The target is a xylose isomerase-like TIM barrel protein from Microbacterium.

Target sequence: MGTSERTTPVALGINTCFAVKRWTRPDEILHIVRDQLGLQMCQLSVDTLPLADPRSAEARTYVREFARAAEVAGVEVHSIFTGLAAYATNLLLSEDVAARDAAEVWYASLIELGGIAGARSVGGHIGALTITTASEPAHRARALDELRERMRRLSDRAKAEGLSTLLFENMAVEREPGSLLEDAVEWERTLSTASVPWQLCLDVGHPVAMAPSEDDDALAPWLATRWATDPMLQLQNSRPGADMHAGFEDADPTNGVNPSRVAAALADAGWRESPLLIEVMPAHELRDDAVVPMLRRTVDVWAKVLA

Starting minibinder: PFEEIIKELLEVENDKEAEERVEKAIKFLLERGLSIKDFAEEARKQNGTAIQRKAFYMFKAKVFSNNKLKDALLK

Predicted complex (target, then binder):
């Protein structure tokens, strides 16, 4: 259980989603991150907060304690991330205006927690159109125009809280903004006047999950793109048709996400300082004593290719 | 407006051919002031083999890795 001898690049870290329903106290989570995994950076999932509710006094208390525990452990809280709770909803694209307004308040509360945590960034899932709205061009266009206005207001809030960026994730579903590369590039461009940038959070597994087959090189165009703000990355393994958030055991596998190729592409793109956050969701009933070894193998794979 | 150039990308049989057809497709869109978003939407409607889909991935990579091409073709 002691400290690993391996050195991990400063930019490599882990999202706390591995801990959901398993380890709830900040000191437990950060012991795993720092002492068992040898990492110095993490991303705090909203799913770790009491009731997944960033507006509550309990959430503020939790985030203060998490930040204190992170400082004690020598771990940076890079960002606070929306998690699966936000993904379960239409969020900023809810069809009811009162629900969209509530989602904006929810997001603003998350931004405030980012300030409390001393995080660089906040974000993740932005919203999902209903199937009906997505299929009707005029309705879709109006919904997305309003979303841009809300995102600009949230950027003002993020600047006021001292954040460097907000994050938008390339989701694996076309009804969710930014899921297609050409759309993600346009989102970044049209929000370029925002107070702080909306930075891509590139989930490397999502283009693979959306691909028709293992032979498709669907991730490569994302890694080749010139972004106005260099992306941060989420590192998770997936397969065509399956958004798995699985770990890694091989630096150069024949299927799924290939860590060696990703690392080479990052070097070519010049994203040497981009945060790289492992986002692995252990199998629902995997024993806790099997979780940490699986995460260590994942860290070892990525630390090796990034060296 | 995209039918002919999409058809040519669907006819590729190897990587070298794909590279040539991708350059032709980029030139085609530039000369006509056409949008990469509209092109990508039409291309997604087509069935293709893995090598043919590779040509479309290469196409996007070449456009979006170059700020001038990105600015000219993104609408």
């Amino acid at each position: 259980m002691g400290t690993s001898e391996r050195t991990t690049p400063v930019a490599l870290g882990i999202n706390t989603c591995f801990a959901v329903k398993r380890w709830t106290r900040p000191d437990e989570i950060l012991h795993i991150v720092r002492d068992q995994l040898g990492l110095q950076m993490c991303q705090l999932s909203v799913d770790t907060l009491p009731l997944a509710d960033p507006r509550s006094a309990e959430a503020r208390t939790y985030v203060r304690e998490f930040a204190r525990a992170a400082e004690v452990a020598g771990v940076e809280v890079h960002s606070i991330f929306t998690g699966l709770a936000a993904y379960a909803t239409n969020l900023l694209l809810s069809e009811d205006v009162a629900a969209r307004d509530a989602a904006e308040v929810w997001y603003a509360s998350l931004i405030e927690l980012g300030g409390i945590a001393g995080a660089r960034s906040v974000g993740g899932h932005i919203g999902a159109l209903t199937i009906t709205t997505a299929s009707e061009p005029a309705h879709r266009a109006r919904a997305l125009d309003e979303l841009r206005e809300r995102m600009r207001r949230l950027s003002d809030r993020a600047k006021a809280e001292g954040l460097s960026t907000l994050l938008f994730e390339n989701m694996a579903v076309e009804r969710e903004p930014g899921s297609l590369l050409e759309d993600a590039v346009e989102w970044e461009r049209t929000l370029s006047t925002a107070s702080v940038p909306w930075q891509l959070c590139l989930d490397v597994g999502h283009p693979v999950a959306m691909a028709p087959s293992e032979d498709d090189d669907a991730l490569a165009p994302w890694l080749a793109t010139r972004w106005a703000t260099d992306p941060m990355l989420q590192l998770q393994n997936s397969r065509p048709g399956a958004d798995m958030h699985a770990g890694f055991e091989d630096a150069d596998p024949t299927n799924g996400v290939n860590p060696s190729r990703v690392a080479a592409a990052l070097a070519d793109a010049g994203w040497r300082e981009s945060p790289l956050l492992i986002e692995v969701m252990p199998a629902h009933e995997l024993r806790d004593d099997a979780v940490v070894p699986m995460l260590r193998r994942t860290v070892d794979v990525w630390a090796k290719v990034l060296a | 407006p995209f039918e002919e150039i999409i058809k040519e990308l669907l006819e590729v049989e190897n990587d070298k051919e794909a590279e040539e057809r991708v350059e032709k497709a980029i030139k085609f869109l530039l000369e006509r002031g056409l949008s990469i978003k509209d092109f990508a939407e039409e291309a997604r409607k087509q069935n293709g083999t893995a090598i043919q889909r590779k040509a479309f991935y290469m196409f996007k990579a070449k456009v979006f890795s170059n700020n001038k091409l990105k600015d000219a073709l993104l609408k």

Every structure and outcome here is a computed prediction, not a measurement.

## Variant 1: R53L, Y57V

On binder helix 4, R53 salt-bridges the target's D216 and touches P212 and S213. Y57 hydrogen-bonds to that same aspartate and lies against D217, A218 and P221. Compared with the starting design, our first incumbent, this variant shows a large loss of predicted affinity.

No reliable pose emerges, perhaps because aliphatic side chains cannot satisfy the target's carboxylate. Both swaps are dropped.

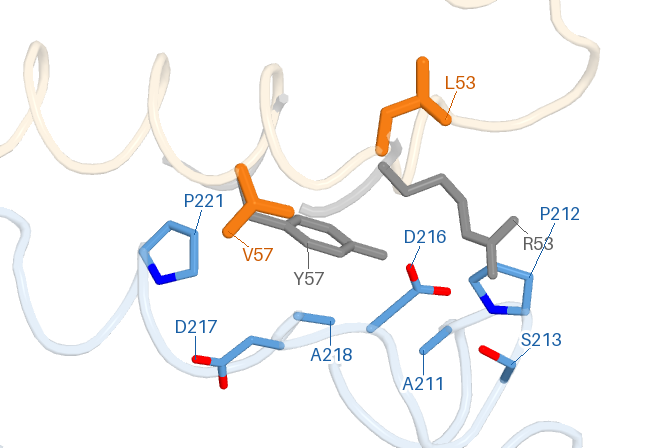
R53L and Y57V near target P212, D216 and P221, with old side chains gray, new ones orange and target residues blue. Dashes in these pictures mark polar contacts in a single prediction; the discussion ignores those that don't recur across predictions.

## Variant 2: A40R, L74E

A40, on binder helix 3, grazes target E182, while loop residue L74 rests on target V185. The predicted outcome is a steep loss of affinity.

The binder's placement becomes uncertain. Arginine may crowd a small space, and glutamate is a poor partner for valine. The incumbent stays.

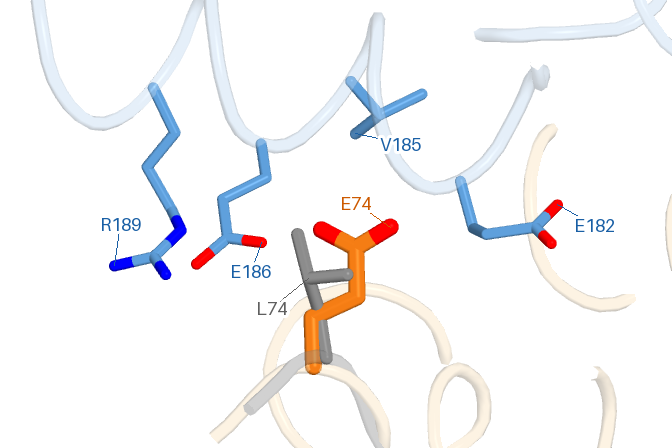
L74E, laid onto the incumbent's pose, near target V185 and E186.

## Variant 3: K37R, R53A

K37, on binder helix 3, touches target E182 and salt-bridges D183 and E186; R53 pairs with target D216. In this binder, the swaps are predicted to reduce binding sharply.

There is no dependable pose to inspect. Alanine cannot form a salt bridge, though the bulkier arginine at 37 may also contribute. Neither is kept.

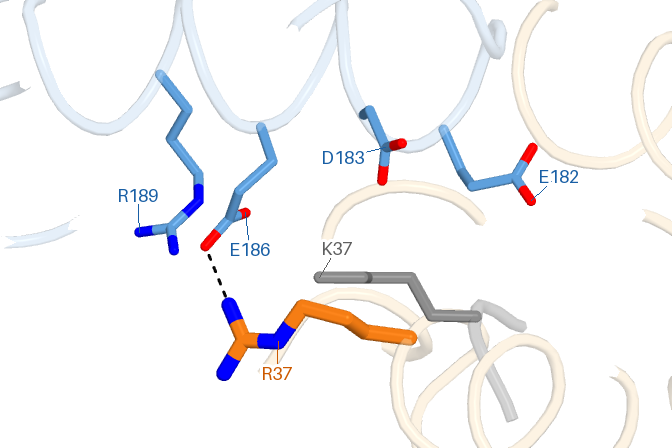
K37R beside target E182, D183 and E186.

## Variant 4: Y57H, F64L

Binder Y57 covers target D216 to A218 and P221. Farther along helix 4, F64 nestles among the target's L181, E182, V185 and T225. With these swaps, the binder is expected to bind far less tightly.

No convincing complex forms, suggesting that smaller side chains cannot cover these surfaces. Both aromatics are retained.

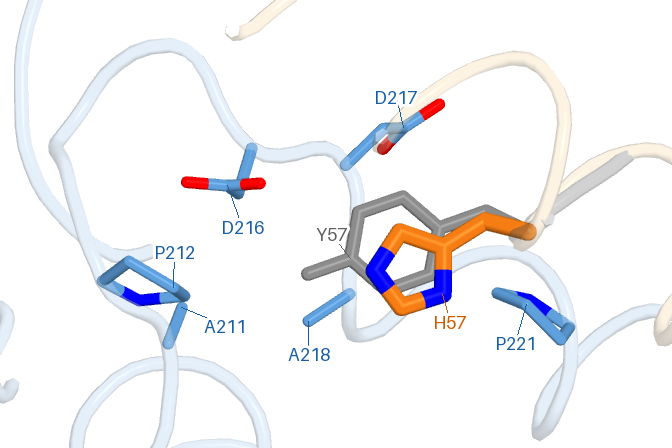
Y57H, overlaid on the incumbent's pose, near target D216 and P221.

## Variant 5: F64M, N67E

Binder F64 occupies the patch around target L181 and V185, and N67, on helix 5, brushes target R226. Against the incumbent, this variant shows much lower predicted affinity.

Its pose is unresolved. Flexible methionine may replace a flat ring poorly, although glutamate's effect cannot be separated out. Both are discarded.

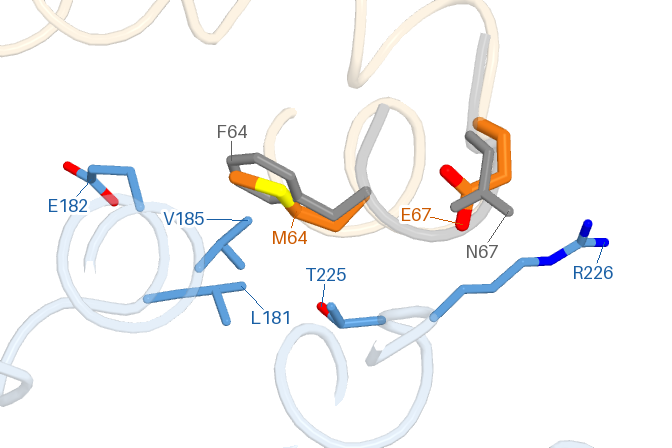
F64M and N67E near target L181, V185 and R226.

## Variant 6: A40S, K60L, A61V

Binder A40 just reaches target E182. On helix 4, K60 salt-bridges that glutamate and A61 touches target P221. For this trio, the predicted outcome is a gain of affinity.

S40 now sits against target E182, L60 trades its salt bridge for contact with P221, and V61 spans P221 and A224. Binder S65 also reaches A224. Broader nonpolar packing plausibly outweighs the lost charge pair, though no swap is isolated. All three enter the new incumbent.

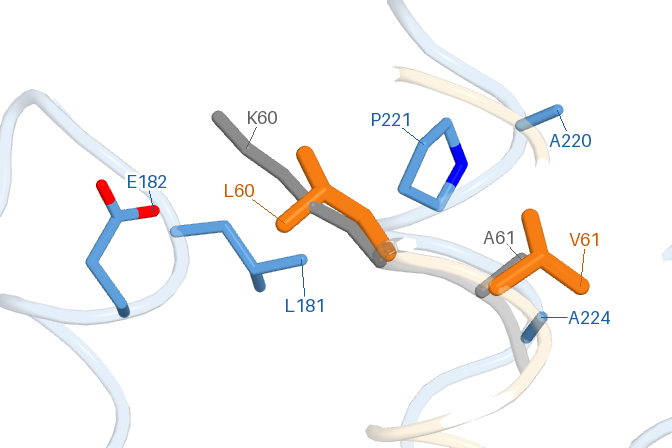
K60L and A61V near target E182, P221 and A224.

## Variant 7: R44L, F64R

R44, on binder helix 3, lies on target L180 and salt-bridges E182; F64 covers target L181 and V185. Here the swaps greatly reduce modelled binding.

No trustworthy pose results. Losing a salt bridge and pushing charge onto a largely nonpolar patch could each be costly. The incumbent stands.

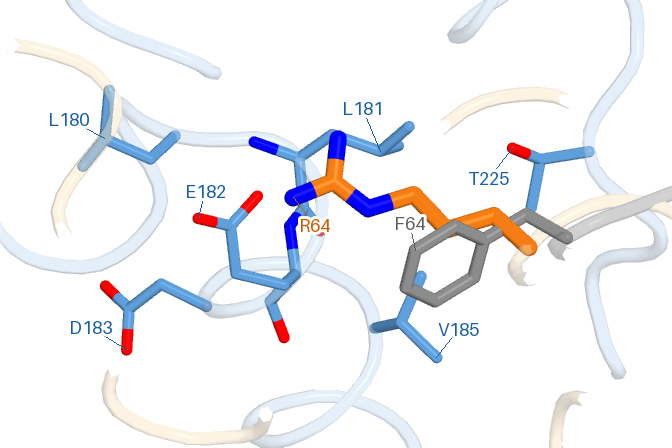
F64R, placed in the incumbent's pose, among target L181, V185 and T225.

## Variant 8: L60Y, K70G

Binder L60 touches target P221. K70, on helix 5, leans on target V185 and hydrogen-bonds to the R226 backbone. With this pair, the binder is predicted to hold on far less tightly.

Its position is unsettled. Tyrosine may be too bulky, while glycine removes a side chain and may loosen the helix. Neither carries forward.

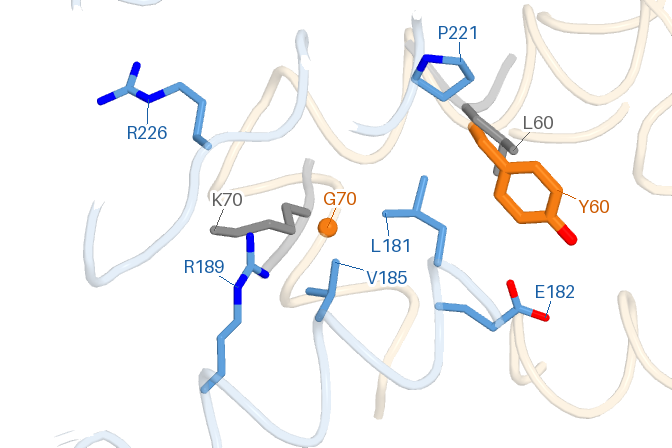
L60Y and K70G near target V185, P221 and R226.

## Variant 9: K37R, L60F

Binder K37 engages target E182, D183 and E186, and L60 meets target P221. Relative to the incumbent, this variant loses predicted affinity.

R37 keeps only the D183 salt bridge and approaches the target's like-charged R140. F60 still contacts P221, and binder S40 switches from packing to hydrogen bonding with E182. Poorer charge pairing is a likely cause, though phenylalanine may contribute. Both swaps are dropped.

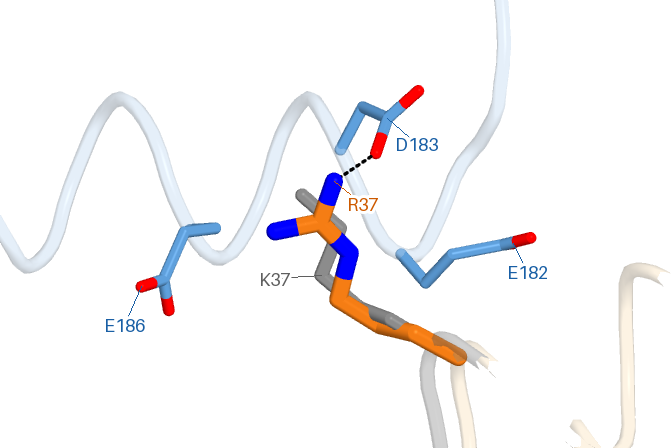
K37R facing target E182, D183 and E186.

## Variant 10: S40A, K70I

Binder S40 rests against target E182, while K70 contacts target V185 and the R226 backbone. The computed outcome is higher affinity.

The restored A40 still touches E182. I70 gives up lysine's contacts to lie against target R189, which also gains a hydrogen bond from binder N67. Arginine offers both an aliphatic stem and a polar tip, which may explain why this arrangement suits it. This variant becomes the incumbent.

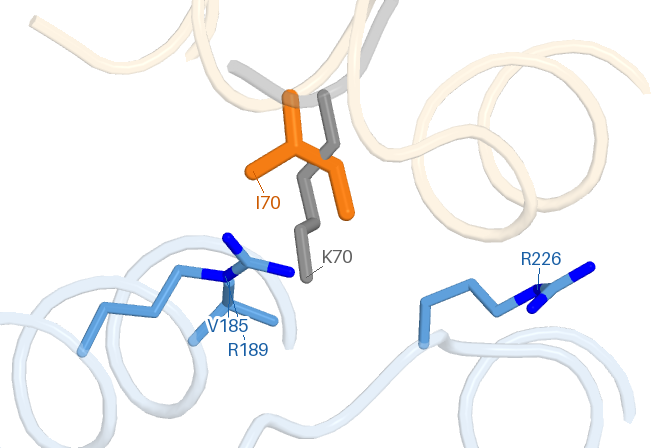
K70I near target V185, R189 and R226.

## Variant 11: N47G, N66D

Both positions lie in binder loops: N47 has no lasting target contact, and N66 skims target R226. In this binder, the swaps leave predicted binding about the same.

G47 stays out of contact and D66 remains marginal, probably too peripheral for its charge to matter. The incumbent is unchanged.

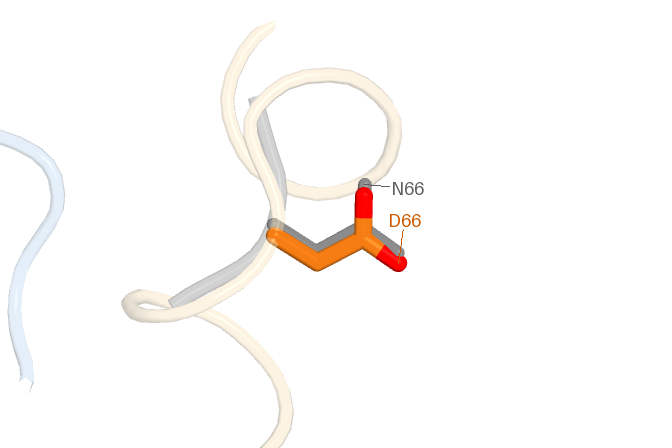
N66D, with no target residue close enough to draw.

## Variant 12: A50V, L60M

On binder helix 4, A50 grazes target D215 and L60 sits on target P221. With these swaps, the binder is expected to bind about as tightly.

V50 meets D215 more fully and M60 retains P221, but binder A40 loses target E182. These small changes may cancel, with methionine seemingly a fair substitute for leucine. Neither swap is adopted.

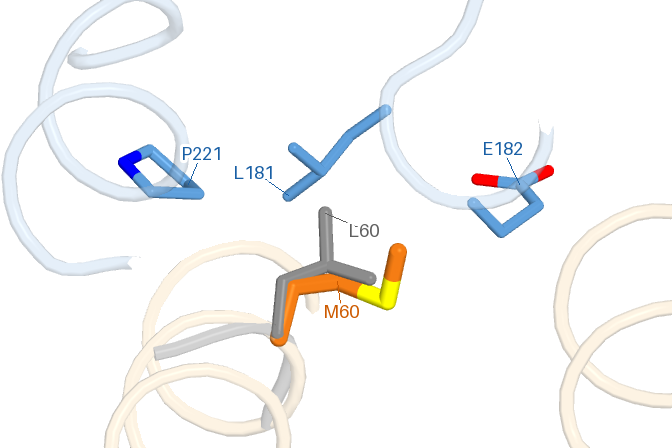
L60M near target L181, E182 and P221.

## Variant 13: L60E, L74P

Binder L60 contacts target P221, and L74 now covers target V185 and E186. Compared with the incumbent, this variant shows a large drop in computed affinity.

No credible pose remains. Glutamate may be repelled by nearby target E182, while proline restricts the loop and lacks leucine's reach. Both are rejected.

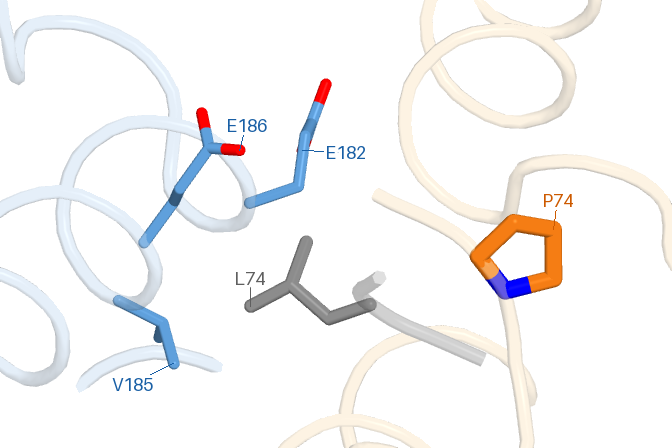
L74P, laid onto the incumbent's pose, near target V185 and E186.

## Variant 14: K37N, R53Q

Binder K37 salt-bridges target D183 and E186, as R53 does target D216. The predicted result is a major loss of affinity.

N37 touches target E182 and hydrogen-bonds to E186, Q53 keeps only target P212, and binder Y57 loses its hydrogen bond to D216. Shorter, neutral amides apparently cannot replace positive charges on this acidic surface. The incumbent stays.

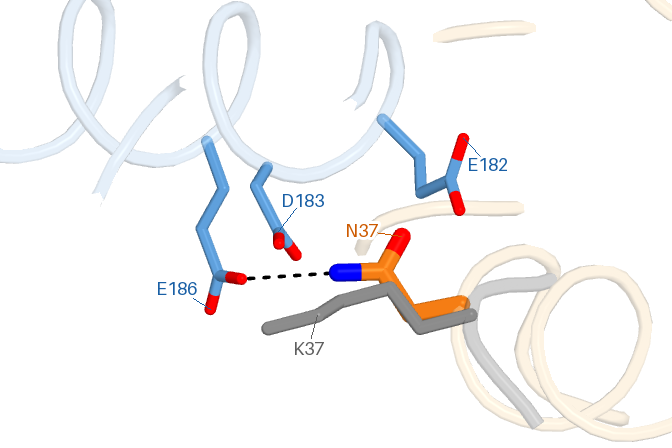
K37N beside target E182, D183 and E186.

## Variant 15: R21W, N47G

Neither R21, on binder helix 2, nor loop residue N47 touches the target consistently. In this binder, the swaps are predicted to boost binding.

W21 and G47 make no steady contact either, so the interface does not explain the gain. N47G changes little in variant 11, hinting at a role for tryptophan, but it has a different partner there. Both swaps join the incumbent.

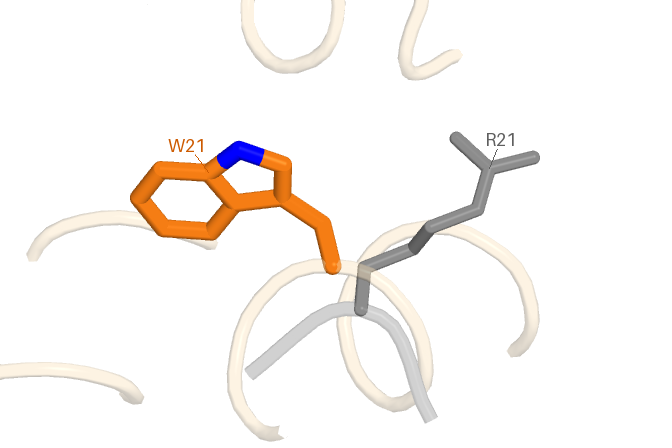
R21W, with no target residue near enough to show.

## Variant 16: R53Y, L60F, I70L

Binder R53 meets target P212 and D216, L60 touches target P221, and I70 lies on target R189. With these swaps, the binder is modelled as binding far less tightly.

Y53 keeps only P212. Binder F60, L70 and V61 add contacts with target E182, V185 and A220, respectively, but binder A40 loses E182, and binder Y57 and N67 lose their hydrogen bonds. Extra packing seemingly cannot repay the lost polar interactions. None is kept.

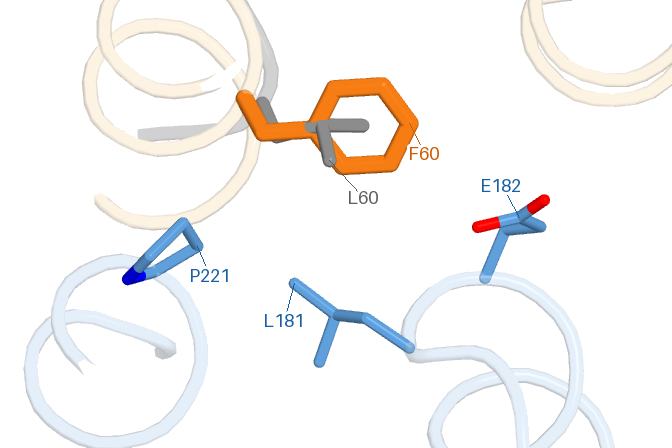
L60F near target L181, E182 and P221.

## What the predictions favor

The best design is variant 15, which carries R21W, N47G, K60L, A61V and K70I and is predicted to bind far better than the start.

Final sequence: PFEEIIKELLEVENDKEAEEWVEKAIKFLLERGLSIKDFAEEARKQGGTAIQRKAFYMFLVKVFSNNKLIDALLK

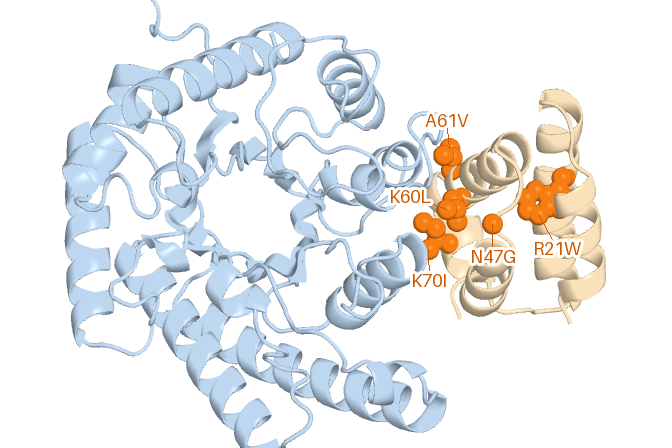
The final complex, target pale blue and binder pale orange, with side chains that differ from the start as orange spheres.

The predictions favor long, positive side chains facing the target's acids: binder K37 at D183 and E186, R44 at E182, and R53 at D216. They also favor keeping the binder's large aromatics, Y57 across target D216 and P221, and F64 on target L181 and V185.

Around these, moderate nonpolar side chains fare well: binder L60 and V61 on the target's P221 and A224 patch, L74 on V185, and I70 on R189. Binder N67 and D71 add a hydrogen bond and a salt bridge to that arginine, and position 40 stays small.

The predictions argue against neutralizing binder 37, 44 or 53, replacing the aromatics at 57 and 64, placing rings or acid at 60, or introducing glycine at 70 or glutamate or proline at 74. Because every variant combines swaps, each single-position preference remains an inference.